# Design review: a nanobody against a Dyadobacter Hpt domain-containing protein

The nanobody covers a mostly helical surface of an Hpt domain-containing protein from Dyadobacter, where leucine, methionine and aromatic side chains form a hydrophobic patch with polar residues around it.

Target sequence, possibly one domain of the protein: MDLTFLRNLMNGDERLVSNFVRIFREQAPKQIEEIQEALANEDWENFSNLVHSLKTQFAYLGLTDLSEQMKIMEFEVDNGDKNLLKPLLEHFHKEFRILSEKELQ

Starting nanobody: QVQLVETGGGLVQPGGSLRLSCTASGFTINDYFMNWVRQAPGKGLEWLSLIVGGVNLTSYADSVKGRFTISRDNAKNTLYLQMNSLQPDDTAVYFCARHDYDLDDLSGPISYHWGQGTQVTVSS

Predicted structure:
Amino acid sequence: MDLTFLRNLMNGDERLVSNFVRIFREQAPKQIEEIQEALANEDWENFSNLVHSLKTQFAYLGLTDLSEQMKIMEFEVDNGDKNLLKPLLEHFHKEFRILSEKELQ
Amino acid sequence: QVQLVETGGGLVQPGGSLRLSCTASGFTINDYFMNWVRQAPGKGLEWLSLIVGGVNLTSYADSVKGRFTISRDNAKNTLYLQMNSLQPDDTAVYFCARHDYDLDDLSGPISYHWGQGTQVTVSS
Repeated sequence: MDLTFLRNLMNGDERLVSNFVRIFREQAPKQIEEIQEALANEDWENFSNLVHSLKTQFAYLGLTDLSEQMKIMEFEVDNGDKNLLKPLLEHFHKEFRILSEKELQ
Repeated sequence: QVQLVETGGGLVQPGGSLRLSCTASGFTINDYFMNWVRQAPGKGLEWLSLIVGGVNLTSYADSVKGRFTISRDNAKNTLYLQMNSLQPDDTAVYFCARHDYDLDDLSGPISYHWGQGTQVTVSS
């Protein structure tokens, strides 16, 4: 995690930065479960909204590789090949688990 | 492409209330930190409030804390500022502003994209 950009956007408000990180830690795993459910239910609107939201959250936390994976899935669900979403999401889960074990504990 | 249009300004008596609206086009407000800023006659810009993109976190300048409330309606792509207990020194042009940065390149400078502003006058 690199919080430099988020801190700049928040005018150096360290309490606001800490609250953002806390909310991310609480909600991101739930949002990822909802993405998996949206895929299984072919709920493309909800899938798109959830990956879009996580793309922005990862970018603010300096997690640029994870943000790019969300951007790719957002493109594929909205404009591309929905058959790519399952392998893309499986790759994402693997990378996010590594992050969770190292950076979110 | 990016456009911000403030509305809802006007003349109000001391102690009164107004709600300002800022309708955005060319981008999704929930993706960005959105701000309210004002400029009183003959003075510099004063930052008032921000709302964090993607979550419901807000921050306020001490001068407006407890009186002003920032909010957004994502379905209308619209930012709001509820202003209560207005005083003559709240008289200003009020702007909504988006931080101007590239989500794909966060190493660049951060600036603001501004609306045209809406006049608020609190008569003494």

Every structure and every effect on binding described here is computed, not measured. Residues are numbered sequentially along each chain, not by an antibody scheme. All mutations are in the binder, and each step modifies the current lead, initially the starting nanobody.

## 1. Leu57Phe and Leu106His

Leu57 in CDR2 lies against target Leu16, Asn19, Phe20 and Ile23, while Leu106 in CDR3 meets target Phe5 and Ala59. With both replaced, the design ranks far worse. It has no reliable placement on the target, so a need for aliphatic side chains at either site is only an inference.

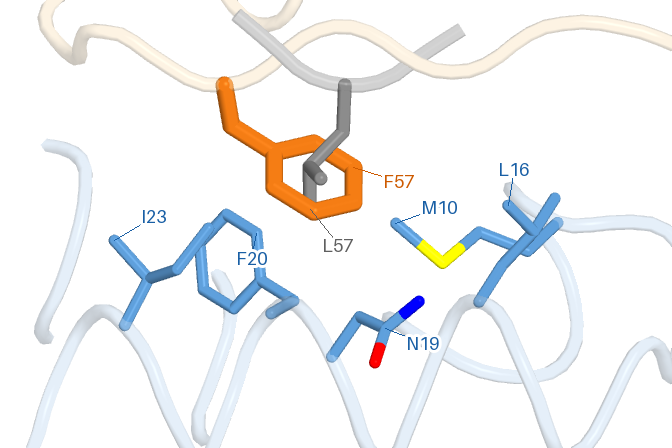
Leu57Phe beside target Leu16, Asn19, Phe20 and Ile23, with the old side chain gray, the new one orange and target residues blue. Here and below, any dashes link polar atoms that lie close in one sampled model; the text counts only contacts that most of the models share.

## 2. Val55Ile

Val55 in CDR2 touches target Phe20, and isoleucine adds one carbon. Computed binding goes down. The bound arrangement is uncertain, and contacts do not explain the loss.

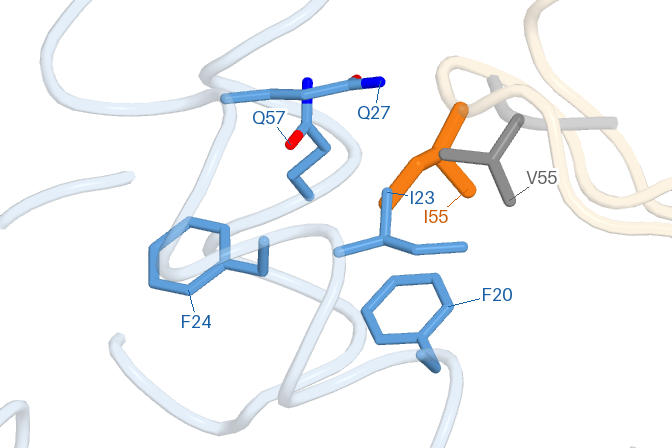
Val55Ile with target Phe20, Ile23, Phe24, Gln27 and Gln57.

## 3. Leu50Trp, His99Trp and Leu106Arg

Leu50 in CDR2 grazes target Leu9, Met10, Asn11 and Leu16. In CDR3, His99 rests on target Leu9, and Leu106 on target Phe5 and Ala59. The set is expected to reduce affinity sharply. New contacts cannot be assigned; crowding by the tryptophans or a charge against nonpolar surface could be responsible.

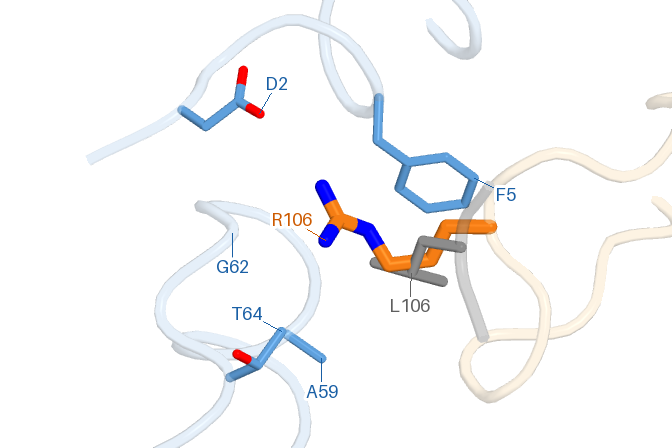
Leu106Arg near target Asp2, Phe5 and Ala59.

## 4. Leu106Trp and Ile110Phe

Both CDR3 residues touch target Phe5, with Leu106 also reaching target Ala59 and Ile110 target Leu9. The modelled interaction gets much weaker. No dependable complex emerges, perhaps because the rings cannot fit where the smaller aliphatic groups sit.

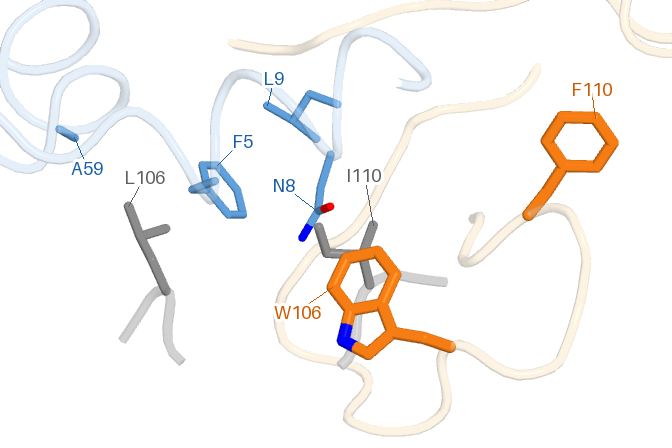
Leu106Trp and Ile110Phe, overlaid on the earlier design's pose, with target Phe5, Asn8, Leu9 and Ala59.

## 5. Asp31Thr, Phe33Asn and Tyr101Phe

In CDR1, Asp31 hydrogen-bonds to target His52 and, through the backbone, Tyr60, while Phe33 covers target Leu6, Leu9, Met10 and Tyr60. Tyr101 in CDR3 contacts target Phe5, Leu9 and Tyr60, hydrogen-bonding to the last. The combination is computed to be unfavorable. Its geometry is unresolved, but lost hydrogen bonds or reduced hydrophobic cover may contribute.

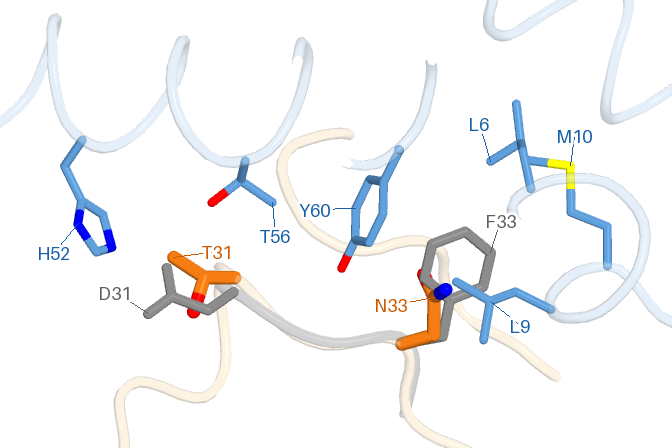
Phe33Asn and Asp31Thr, overlaid on the earlier design's pose, with target Leu9, Met10, His52 and Tyr60.

## 6. Gly53Met, Ser59Trp and Ile110Met

In CDR2, Gly53 skims target Phe20 and Tyr60, and Ser59 hydrogen-bonds to target Asp13. Ile110 leans on target Phe5 and Leu9. Computed binding drops steeply, with no trustworthy structure to inspect. Large residues may not fit in place of glycine and serine, and tryptophan lacks serine's hydroxyl.

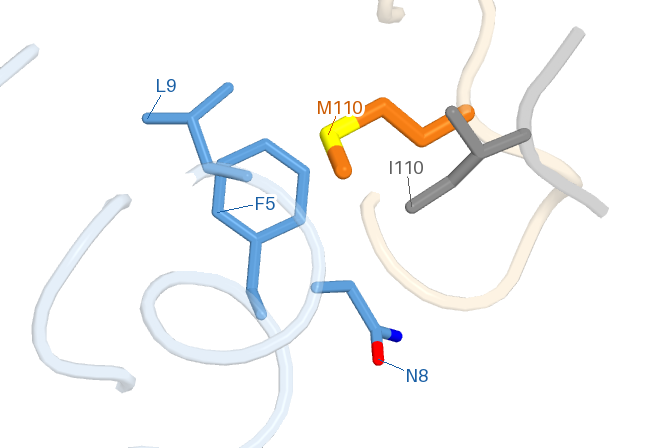
Ile110Met with target Phe5, Asn8 and Leu9.

## 7. Phe33Met, Asp104Ser and Leu106Ile

Phe33 and Leu106 sit on the hydrophobic patch. Asp104 in CDR3 forms a salt bridge with target Lys71 but lies near the like charge of target Glu68. This variant ranks worse. Its placement is doubtful, so altered packing cannot be separated from the removal of the charge.

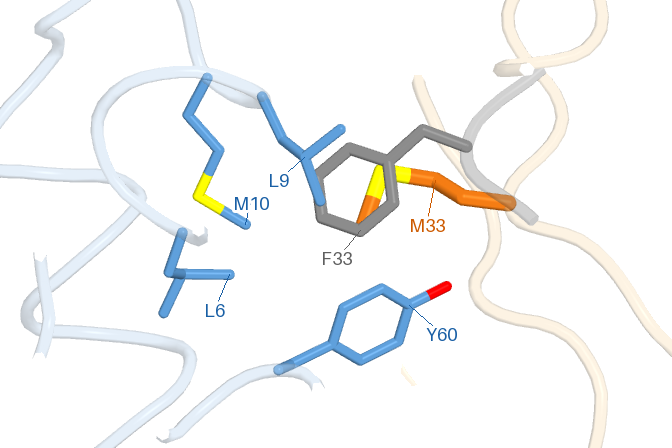
Phe33Met with target Leu6, Leu9, Met10 and Tyr60.

## 8. Leu103Asp

Leu103 in CDR3 makes only light contact with target Thr56, Ala59 and Tyr60. Aspartate is expected to reduce affinity, and the starting nanobody remains the current lead. The new contacts are uncertain, but a carboxylate may shed water here without finding a partner.

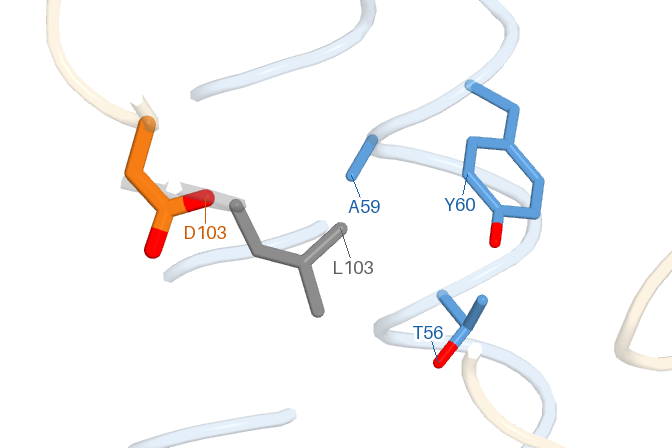
Leu103Asp, overlaid on the earlier design's pose, with target Thr56, Ala59 and Tyr60.

## 9. Val55Tyr

Val55, resting on target Phe20, becomes an aromatic residue with a polar tip. The modelled interaction gets stronger, making this the current lead. Tyr55 touches target Phe20, Ile23 and Gln57 and hydrogen-bonds to that glutamine. Its reach and hydroxyl probably supply what valine and isoleucine cannot. Elsewhere, binder Leu50 gains contact with target Leu16, and binder Ile110 loses target Leu9.

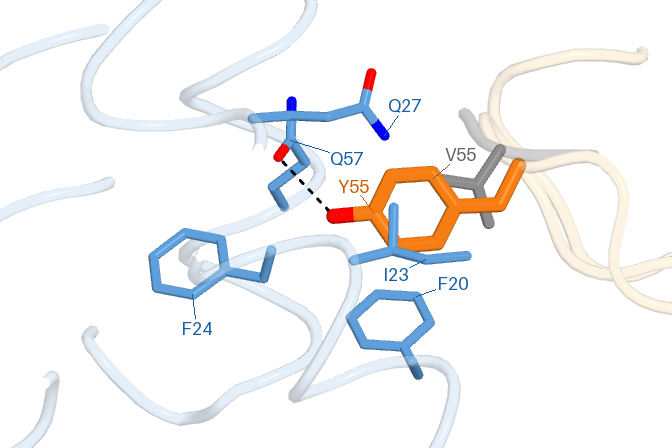
Val55Tyr with target Phe20, Ile23, Phe24, Gln27 and Gln57.

## 10. Thr58Ala

Thr58 in CDR2 only brushes target Leu16. Computed binding is essentially unchanged, and the mutation is not kept. Alanine is equally peripheral, which suggests that this side chain contributes little, although binder Leu50 loses its contact with target Leu16.

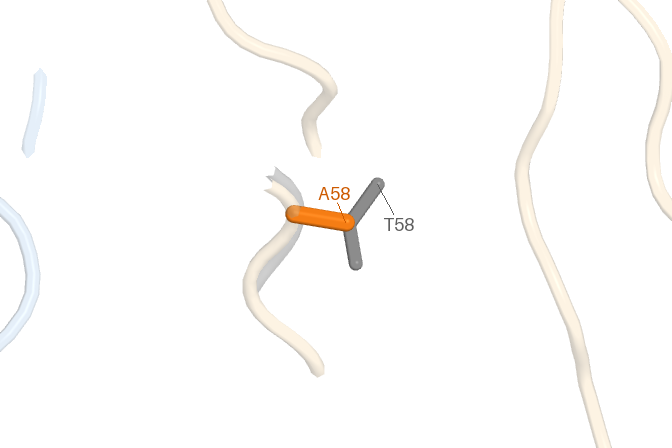
Thr58Ala, with no target residue close enough to be drawn.

## 11. Gly54Val and His99Gln

Gly54 in CDR2 has no consistent target contact, and His99 lies against target Leu9. The pair is expected to enhance affinity, and both join the current lead. Val54 meets target Phe20 and Gln57, while Gln99 hydrogen-bonds to the backbone of target Leu9. Binder Ile110 regains target Leu9 as binder Val52 loses target Leu16. The added packing, the hydrogen bond or both may account for the gain.

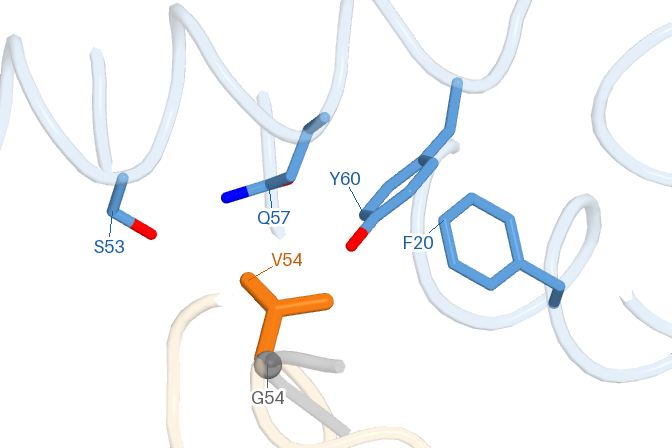
Gly54Val with target Phe20, Ser53, Gln57 and Tyr60.

## 12. Tyr55Leu

Tyr55 now contacts target Phe20, Ile23, Phe24 and Gln57, keeping its hydrogen bond. With leucine, the design ranks worse. Leu55 retains the other contacts but loses target Phe24 and the bond to target Gln57, suggesting that hydrophobicity alone does not replace tyrosine. Binder Val54 also shifts from target Phe20 to Thr56, and binder Ser59 loses its bond to target Asp13.

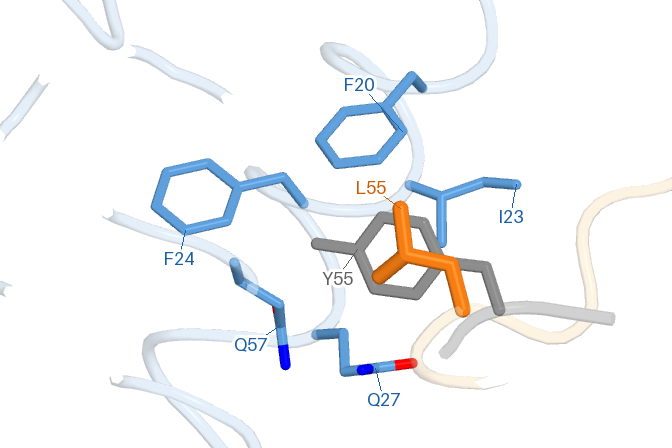
Tyr55Leu with target Phe20, Ile23, Phe24, Gln27 and Gln57.

## 13. Thr58Leu and Ile110Phe

Thr58 grazes target Leu16, while Ile110 sits against target Phe5, Asn8 and Leu9. The modelled interaction gets weaker. Leu58 stays peripheral, Phe110 keeps target Asn8 and Leu9 but loses Phe5, and binder Leu103 loses target Thr56. A poorly fitting ring would agree with step 4, though neither step isolates it.

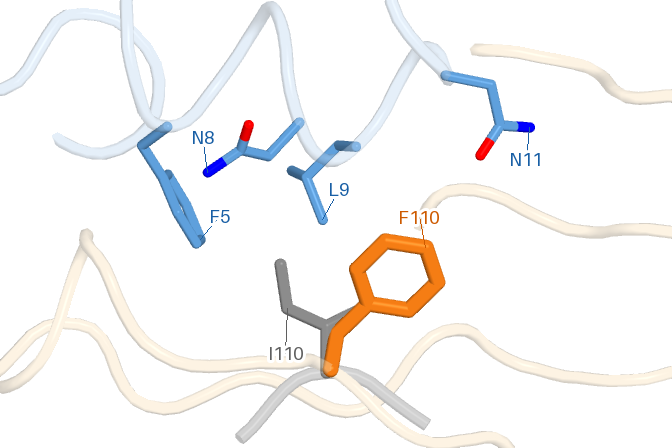
Ile110Phe with target Phe5, Asn8, Leu9 and Asn11.

## 14. Phe33Arg, Thr58Ile and Asp104Gly

Phe33 covers target Leu9, Met10 and Tyr60, Thr58 skims target Leu16, and Asp104 pairs with target Lys71. Computed binding goes up, and all three mutations enter the current lead.

Arg33 lies along target Leu9 and hydrogen-bonds to its backbone and to target Asn11. Ile58 remains marginal, and Gly104 gives up the salt bridge. Binder Leu50 gains target Met10 and Asn11, and binder Val52 trades target Phe20 for Leu9. Binder Val54 and Leu57 lose target Gln57 and Asn19, respectively. Arginine may help by combining a long nonpolar stem with hydrogen-bond donors, as neither asparagine nor methionine does, but its share is not isolated.

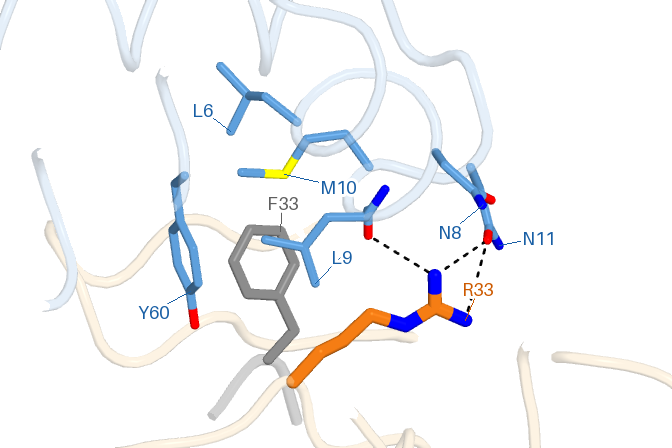
Phe33Arg with target Leu9, Met10, Asn11 and Tyr60.

## 15. Leu50Thr

Leu50 now nestles against target Met10 and Asn11. Threonine is computed to be strongly unfavorable. It scarcely reaches target Asn11, and the bond from binder Ser59 to target Asp13 disappears. Leucine probably fills space beside this target loop that a shorter, more polar residue leaves open.

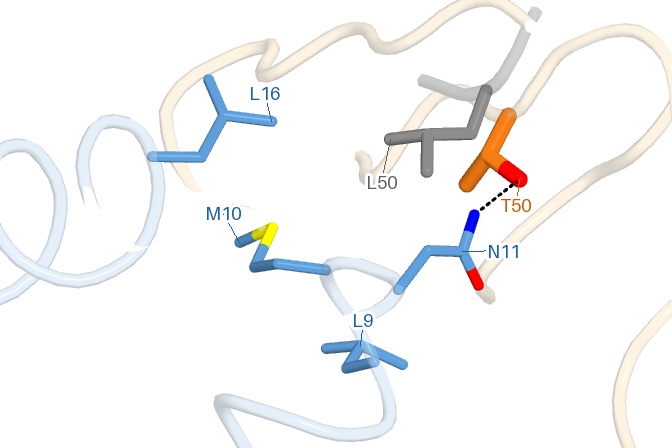
Leu50Thr with target Leu9, Met10, Asn11 and Leu16.

## 16. Asp31Gln, Leu57Val and Gln99Val

Asp31 hydrogen-bonds to target His52, Leu57 contacts target Met10, Leu16 and Phe20, and Gln99 now only brushes target Leu9. The variant ranks far worse and is not kept. No clear binding mode emerges; a disturbed hydrogen bond and shortened hydrophobic reach are both plausible causes.

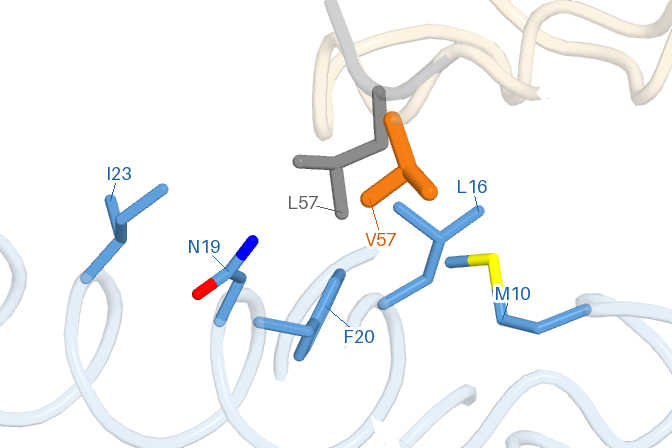
Leu57Val, overlaid on the earlier design's pose, with target Met10, Leu16 and Phe20.

## The final design and what the predictions favor

The best design comes from step 14 and carries Phe33Arg, Gly54Val, Val55Tyr, Thr58Ile, His99Gln and Asp104Gly. It ranks far better than the start, and its interface is predicted with confidence.

Final sequence: QVQLVETGGGLVQPGGSLRLSCTASGFTINDYRMNWVRQAPGKGLEWLSLIVGVYNLISYADSVKGRFTISRDNAKNTLYLQMNSLQPDDTAVYFCARQDYDLGDLSGPISYHWGQGTQVTVSS

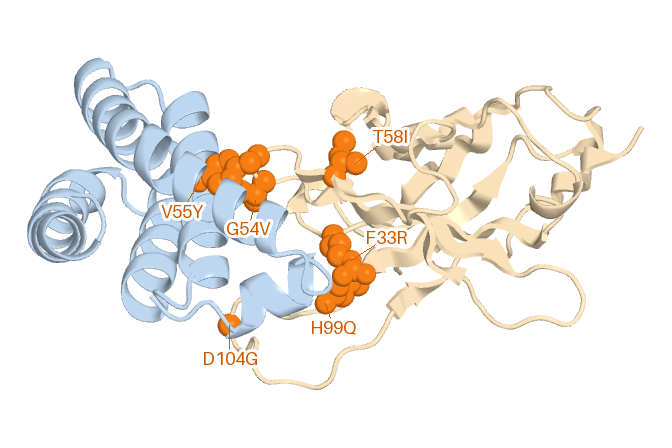
The final complex, with the target pale blue, the binder pale orange and side chains that differ from the start as orange spheres.

The predictions favor medium-sized aliphatic residues over the hydrophobic patch. Binder Leu50, Val52, Val54 and Leu57 together cover target Leu9, Met10, Leu16 and Phe20, while binder Leu103 and Leu106 join Tyr101 around target Phe5, Ala59 and Tyr60. Single mutations give the clearest support to leucine at binder position 50 and tyrosine at 55, where the ring reaches target Phe20, Ile23 and Phe24 and the residue bonds to target Gln57.

The favored design also makes hydrogen bonds from binder Asp31 to target His52, binder Arg33 to target Leu9 and Asn11, binder Ser59 to target Asp13, and binder Tyr101 to target Tyr60. Binder position 58 and the salt bridge from 104 appear less important.

In the binder, the predictions argue against threonine at 50, aliphatic replacements for Tyr55 and aspartate at 103. On the weaker evidence of combined mutations, they also discourage replacing Leu57, Leu106 or Ile110, and placing bulky residues at 50, 53, 59 or 99.